# Fitting a nanobody to a DUF2087 domain

An arginine juts from a helix of the target, offering a binder both a charged tip to pair with and a long stem to lie against. Beside it runs a strip of mostly nonpolar residues, and nearby sits a positively charged stretch. The target is a DUF2087 domain-containing protein from an unclassified Sphingopyxis, and the binder is a nanobody of 117 residues.

Target sequence: MVRSGPAALFGRLSTLLRNIAPGTNRNDQVMALIAACISEGVVTKREIIAVTGLLGFKRYHVTQHLDYGVGHDRASGLWRRNRDGSYSLFA

Starting nanobody: QVQLQESGGGLVQPGGSLRLSCAASGSIGSIEFAGWYRQAPGKQREPVAISITESRTLYAEPVKGRFTISRDNAQNKVYLQMNSLKPEDTAVYYCWLQFVGSDDSSWGQGTQVTVSS

Predicted complex (target, then binder):
Amino acid sequence: MVRSGPAALFGRLSTLLRNIAPGTNRNDQVMALIAACISEGVVTKREIIAVTGLLGFKRYHVTQHLDYGVGHDRASGLWRRNRDGSYSLFA
Amino acid sequence: QVQLQESGGGLVQPGGSLRLSCAASGSIGSIEFAGWYRQAPGKQREPVAISITESRTLYAEPVKGRFTISRDNAQNKVYLQMNSLKPEDTAVYYCWLQFVGSDDSSWGQGTQVTVSS
Repeated sequence: MVRSGPAALFGRLSTLLRNIAPGTNRNDQVMALIAACISEGVVTKREIIAVTGLLGFKRYHVTQHLDYGVGHDRASGLWRRNRDGSYSLFA
Repeated sequence: QVQLQESGGGLVQPGGSLRLSCAASGSIGSIEFAGWYRQAPGKQREPVAISITESRTLYAEPVKGRFTISRDNAQNKVYLQMNSLKPEDTAVYYCWLQFVGSDDSSWGQGTQVTVSS
């Protein structure tokens, strides 16, 4: 039995995209989507690029924002990059 | 420019099976990511399955356990085996590919799947 919710992930990510107000710019959508991926356990760059690509976002756009959002704490970034190459939200 | 062609759709009774295929042609590198999404009449397009690597796959909740994505990287083909089909699976199915070293992704024209008694 698969324990992680990858199937539920697509449902939650699609709902997020539907609920983002019309007119929200593409950069804000990308940032919200990356954060949602990380919170749902899609935590490596390769996985994040794959999932967001299927949802209609370009690799370079996602990569730029993923890298841009890296920091050491909530004041300096949106997420951290861990030693194993995964990403985590700040608590 | 890569061109994708889906095939294998059709009319099937509930409980039946179909196997969708997606063939890529044109200026082709190696497949990095592959996926499927679908769009039912009057509804928004929704993701169905993604193959991140040959062994790392993710599925949408409604199809988990019934659909299997697979790929043949040597032939640049992607498949979706659909078992235990339900009327709510009725949609146009689109394949999606992204190739190694490409910033672009490609999607096909779609193949109709209709599940009806």

Every structure and outcome here comes from computational prediction, and none is measured. Numbering runs sequentially along each chain, with no antibody scheme. Residues belong to the binder unless called the target's, and CDR1, CDR2 and CDR3 are its variable loops. Each trial alters the working design, the best so far, and is compared with it.

## Around the target's nonpolar strip

Would W to L at position 96, with D to V at position 103, be a gain or a loss for binding? A large predicted loss. In CDR3, W96 lies against the target's G53 and L54, while D103 touches the target's Y60 and hydrogen-bonds to its backbone. The variant has no reliable pose. Leucine covers less surface and valine's side chain cannot hydrogen-bond, so either change could be responsible.

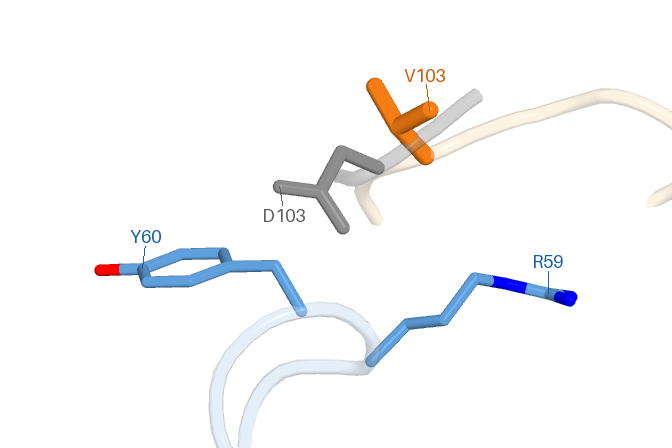
D to V at position 103 beside the target's R59 and Y60, with the old side chain gray, the new one orange and target residues blue. The close-ups each come from a single predicted structure, whose polar contacts are dashed; the description keeps to bonds found in a majority of the models.

Does T to D at position 53, with L to A at position 58, make a better binder? No, it is predicted to be poorer. In CDR2, T53 grazes the target's R46 and L58 rests on the target's P6. The variant's placement is uncertain. Shortening the leucine may remove useful packing, but its effect cannot be separated from the new charge.

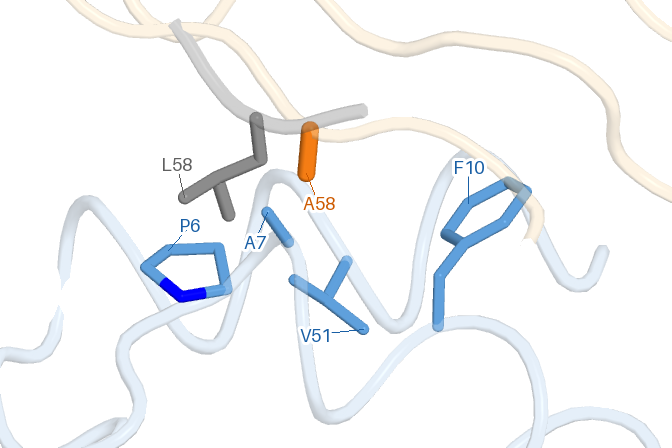
L to A at position 58, with the target's P6, A7, F10 and V51.

Does binding get better or worse with F to L at position 33? Much worse, by prediction. F33, in CDR1, lies against the target's R46, I49 and A50, and the leucine version finds no convincing pose. Leucine is also nonpolar, which suggests that the ring's breadth and flatness matter.

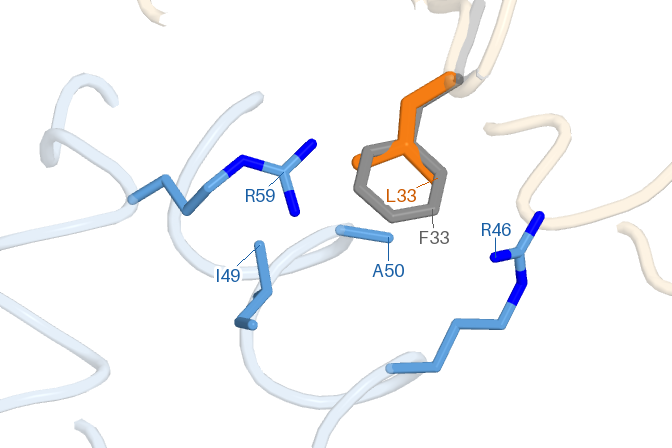
F to L at position 33, laid onto the earlier pose, with the target's R46, I49, A50 and R59.

What does E to D at position 32 do to binding? It has essentially no predicted effect. E32, in CDR1, forms salt bridges with the target's R46 and R59, and the shorter aspartate keeps them. Charge appears to matter more than reach here. The working design retains E32.

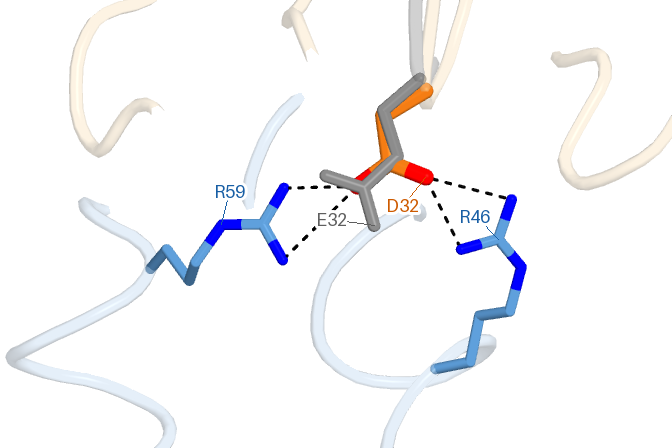
E to D at position 32, with the target's R46 and R59.

Does G to D at position 35 give a better or a worse binder? A far worse one, as modelled. G35, in CDR1, only brushes the target's L54, and the variant cannot be placed reliably. A charged side chain probably finds little room or water beside that leucine.

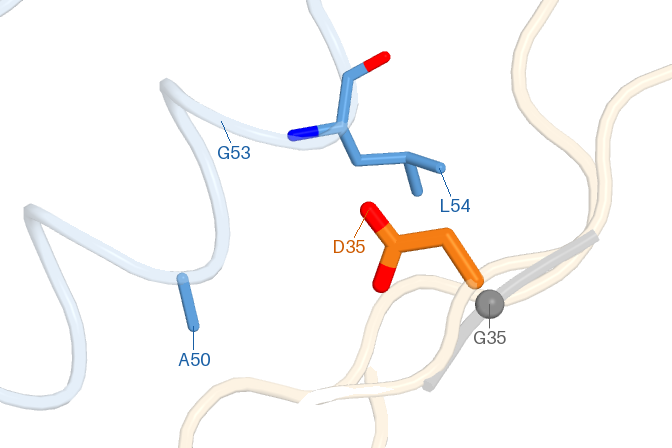
G to D at position 35, laid onto the earlier pose, with the target's A50, G53 and L54.

## Facing the target's R46 and E47

Would R to I at position 56 be a gain or a loss? A predicted loss. R56, in CDR2, forms a salt bridge with the target's E47. The variant docks differently, with I56 against the target's M31, A35, L78 and W79. Trading a polar side chain for a greasy one may favor this other surface, but the new contacts bring no overall benefit.

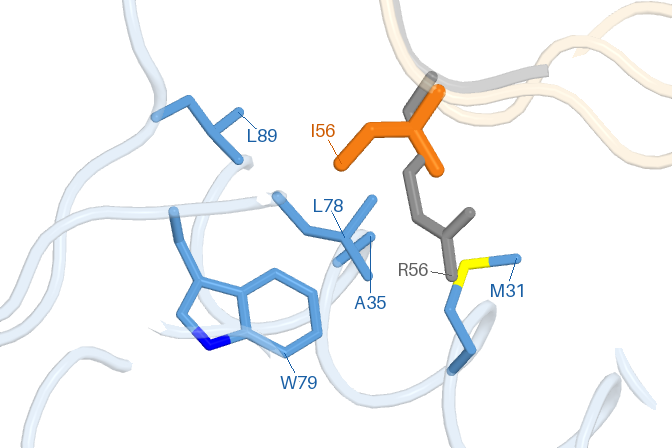
R to I at position 56, with the old binder laid onto the new pose beside the target's M31, A35, L78, W79 and L89.

Is the version with F to Y at position 33 a better binder? No, the prediction is poorer. Tyrosine retains the ring that meets the target's R46, I49 and A50, yet the pose becomes uncertain. Its added hydroxyl may be too bulky or too polar for this spot.

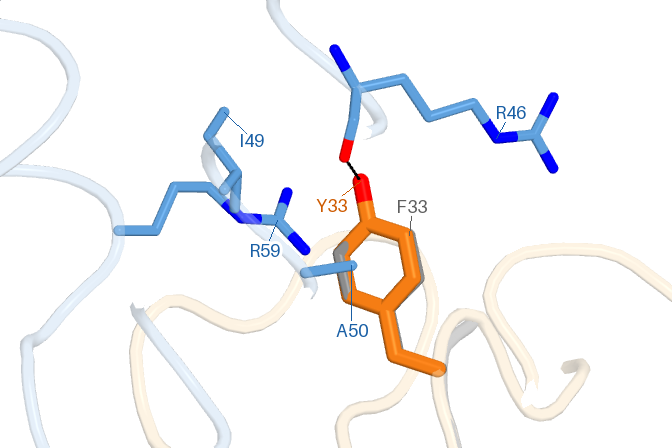
F to Y at position 33, with the target's R46, I49, A50 and R59.

Does binding improve or decline with F to P at position 33 and L to R at position 58? It is expected to decline sharply. The changes replace the ring against the target's R46, I49 and A50 and the leucine on the target's P6, leaving no dependable pose. Given the earlier results at position 33, losing the ring could be enough, although the arginine may contribute.

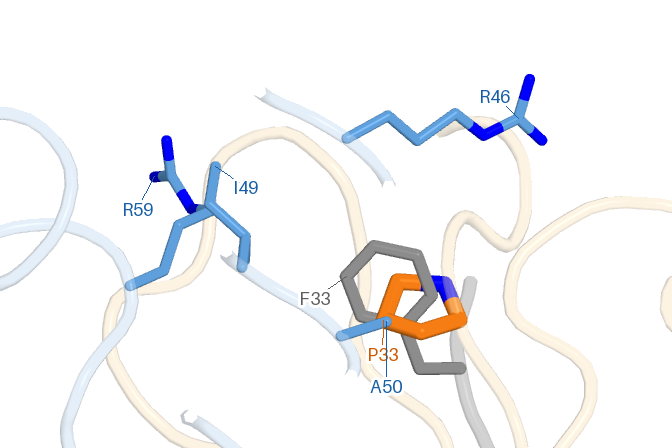
F to P at position 33, with the target's R46, I49, A50 and R59.

How does R to G at position 56 affect binding? It greatly impairs predicted binding. Glycine cannot make the salt bridge to the target's E47, and no clear pose emerges. It may also loosen CDR2, so the cost need not come from charge alone.

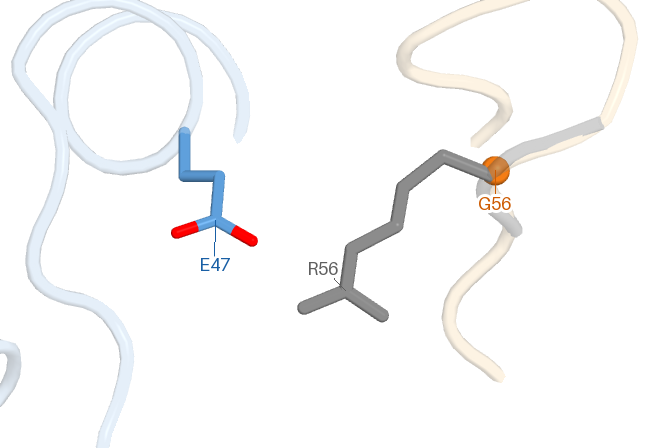
R to G at position 56, laid onto the earlier pose, with the target's E47.

## CDR2 and the neighboring loops

Does I to L at position 50 make the binder better or worse? Better, as computed. I50 sits against the target's F10, A50 and L54; leucine keeps these partners and also reaches the target's V51. The side chains are the same size, so moving the branch farther from the backbone seems to improve the fit. L50 joins the working design.

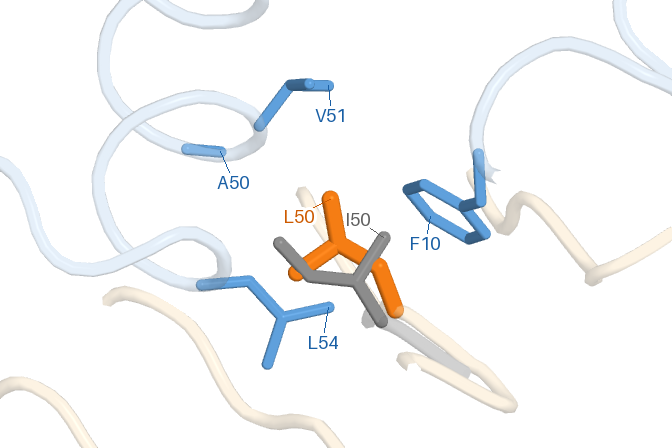
I to L at position 50, with the target's F10, A50, V51 and L54.

Would R to N at position 56, with S to D at position 102, be a gain or a loss? A predicted gain. N56 gives up the salt bridge and only skims the target's E47. In CDR3, where S102 hardly meets the target's R59, D102 makes a backbone hydrogen bond to it. The framework's Y37 also settles against the target's L54 and hydrogen-bonds to its backbone.

An acid plausibly suits the positive stretch around the target's R59, but neither change is tested alone. The bridge at position 56 is evidently dispensable in this combination. Both changes carry forward.

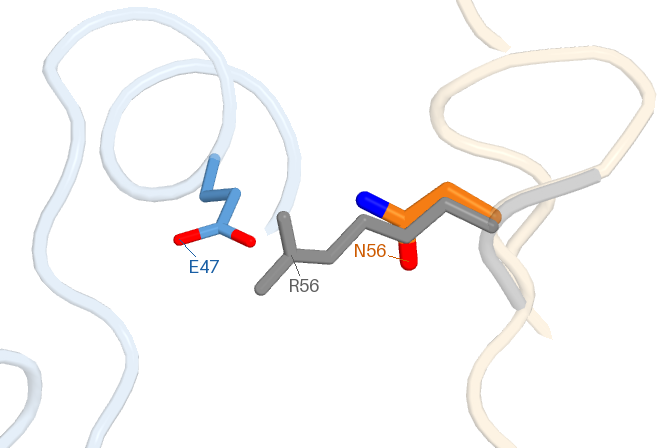
R to N at position 56, with the target's E47.

Does I to L at position 52 beat the working design? No, it is predicted to bind far more poorly. I52 lies against the target's R46, E47 and A50. Leucine keeps the backbone hydrogen bond to the target's R46 but stops packing against that arginine, while the other contacts remain. Isoleucine's branch near the backbone may fit better here, though so small a difference only partly explains the drop.

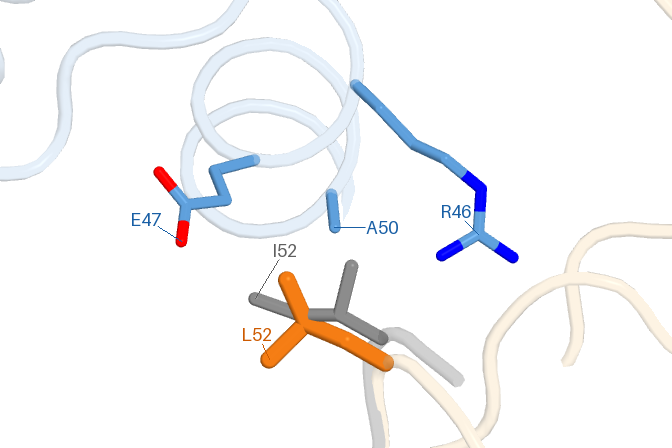
I to L at position 52, with the target's R46, E47 and A50.

Does binding get better or worse with E to D at position 32 and D to S at position 104? Worse, the prediction says. D32 still pairs with the target's R46 and R59. However, D104's salt bridge to the target's K58 gives way to a serine with no stable contact, and D102 loses its backbone hydrogen bond to the target's R59. Since D32 alone is neutral in the starting design, position 104 is the likelier cause.

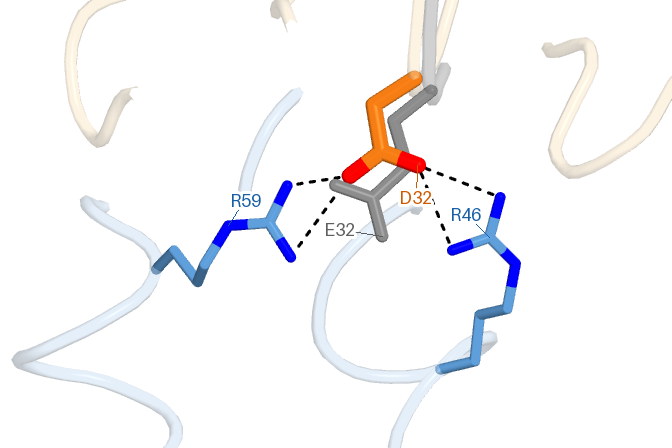
E to D at position 32, with the target's R46 and R59.

What do I to Q at position 52 and G to K at position 101 do to binding? They severely impair it, as modelled. I52 sits against the target's R46, E47 and A50, G101 grazes the target's R59, and the variant has no trustworthy pose. Glutamine may spoil the packing, lysine may be repelled by the nearby positive charge, or both.

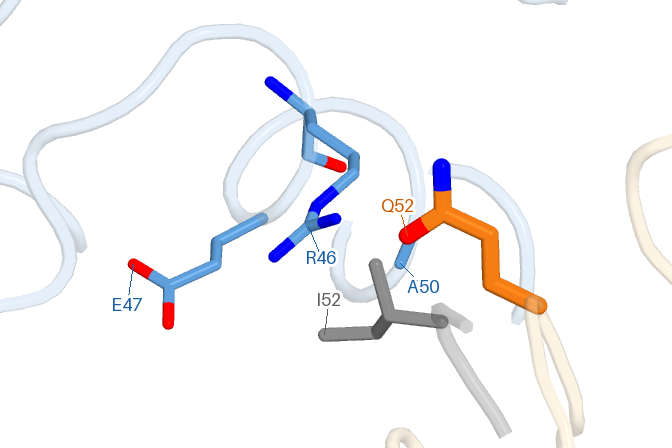
I to Q at position 52, with the target's R46, E47 and A50.

Do L to D at position 50 and Y to S at position 59 give a better or a worse binder? One predicted to be far worse. L50 nestles among the target's F10, A50, V51 and L54, while Y59 lightly touches the target's A7 and F10. The variant's placement is unresolved. Burying a charge in that nonpolar patch is probably costly, though losing the tyrosine could also matter.

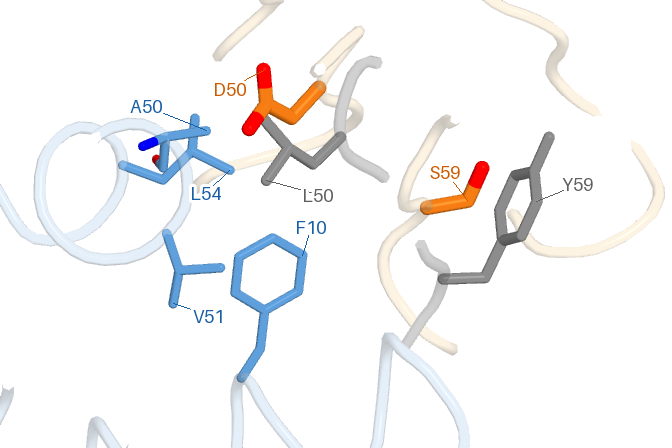
L to D at position 50 and Y to S at position 59, with the target's F10, A50, V51 and L54.

## CDR3 and CDR1 near the target's K58 and R59

Would Q to M at position 98 be a gain or a loss? A computed gain. Q98 scarcely reaches the target's R59, whereas methionine lies against it, perhaps because a flexible nonpolar chain suits the arginine's stem. New backbone hydrogen bonds link F99 and D103 to the target's R59, and G101 to the target's Y60.

In exchange, Y37 loses its contacts with the target's L54, and I52 its backbone hydrogen bond to the target's R46. The closer fit of CDR3 appears to outweigh these losses, and M98 enters the working design.

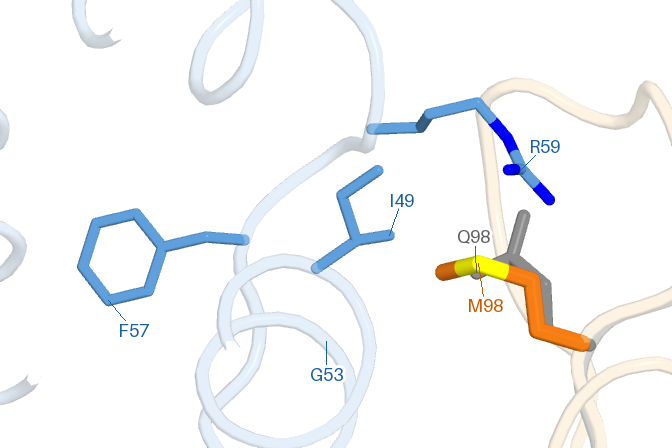
Q to M at position 98, with the target's I49, G53, F57 and R59.

Is the version with D to Y at position 104 a better binder? No, it is expected to be poorer. D104 now rests against the target's K58, which tyrosine only brushes. G101 loses its hydrogen bond to the target's Y60, and the framework's E61 loses its packing and backbone bond with the target's A7. Removing the acid may shift how the whole binder sits.

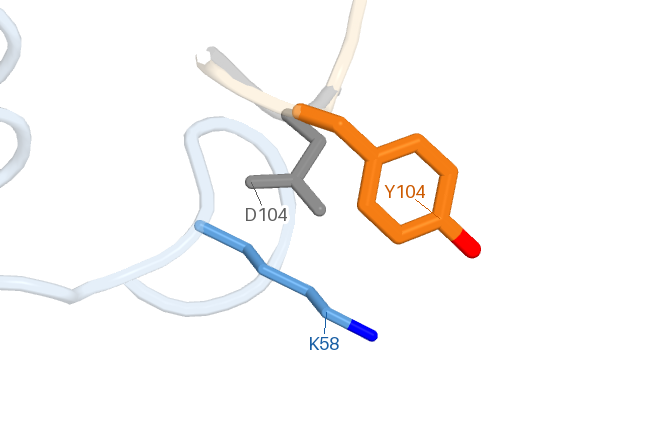
D to Y at position 104, with the target's K58.

Does binding get better or worse with F to L at position 33 in this working design? Much worse again, by prediction. Leucine still meets the target's I49 and A50 but misses the target's R46, which also loses its salt bridge with E32. Farther away, G101 loses its bond to the target's Y60, and D103 its packing against the target's K58. The ring may help hold the arginine where E32 can pair with it.

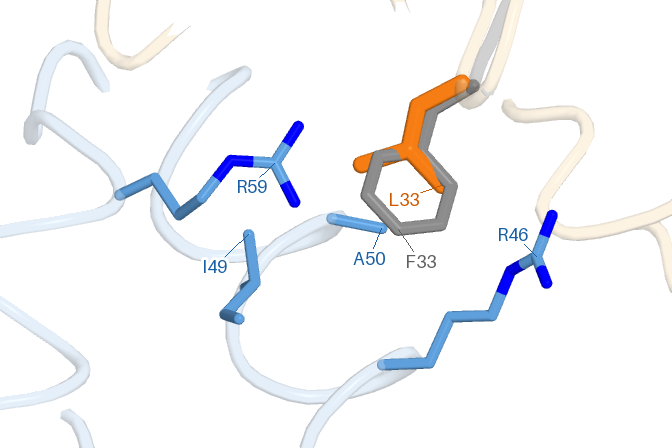
F to L at position 33, with the target's R46, I49, A50 and R59.

What does D to L at position 104 do to binding? It impairs predicted binding. Leucine still lies against the target's K58, and new packing appears between E32 and the target's R46 and between A60 and the target's F10. Yet backbone hydrogen bonds from E61 to the target's A7 and from G101 to the target's Y60 disappear. Together with the serine and tyrosine results, this suggests that negative charge matters more than simple contact here.

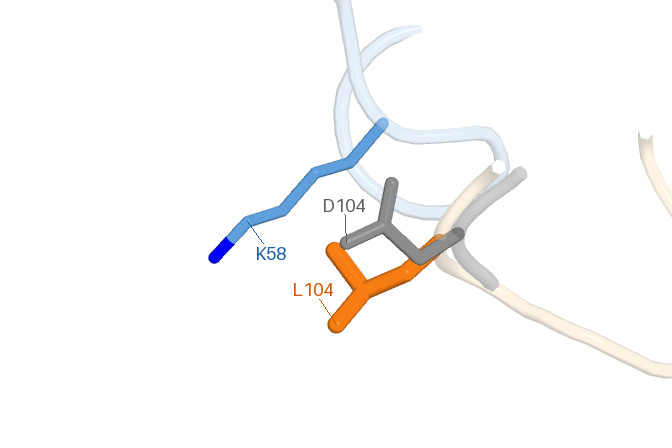
D to L at position 104, with the target's K58.

## The whole interface

The best design carries I to L at position 50, R to N at position 56, Q to M at position 98 and S to D at position 102. It is predicted to bind far better than the start, with a confidently modelled interface.

Final sequence: QVQLQESGGGLVQPGGSLRLSCAASGSIGSIEFAGWYRQAPGKQREPVALSITESNTLYAEPVKGRFTISRDNAQNKVYLQMNSLKPEDTAVYYCWLMFVGDDDSSWGQGTQVTVSS

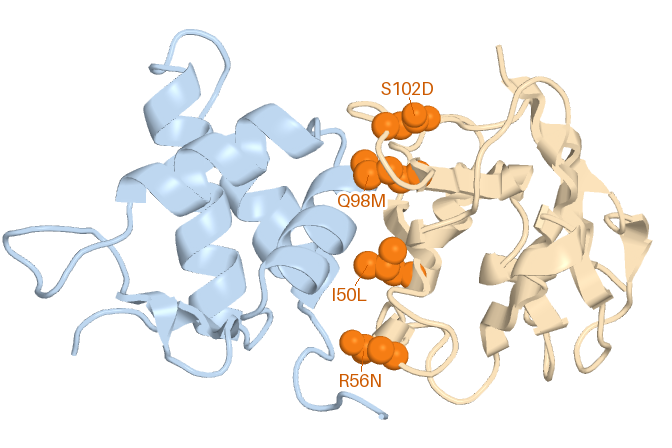
The final complex, with the target pale blue, the binder pale orange and side chains that differ from the start as orange spheres.

The predictions favor closely fitted nonpolar side chains along the target's helical strip: phenylalanine at position 33, leucine at 50 and isoleucine at 52. W96 and P47 cover the target's L54, and L58 meets the target's P6 and F10, though none of these is tested alone.

Around that core, they favor an acid at position 32 for the target's R46 and R59, and aspartate at 104 beside the target's K58. Methionine at 98 suits the target's R59, with CDR3 hydrogen-bonding along the target's R59 and Y60. N56 and D102 are supported as a pair.

They disfavor isoleucine or glycine at position 56, an acid at 35 and probably at 50, and removal of the charge at 104. Even similar side chains fare poorly at positions 33 and 52, where shape appears to matter as much as chemical class.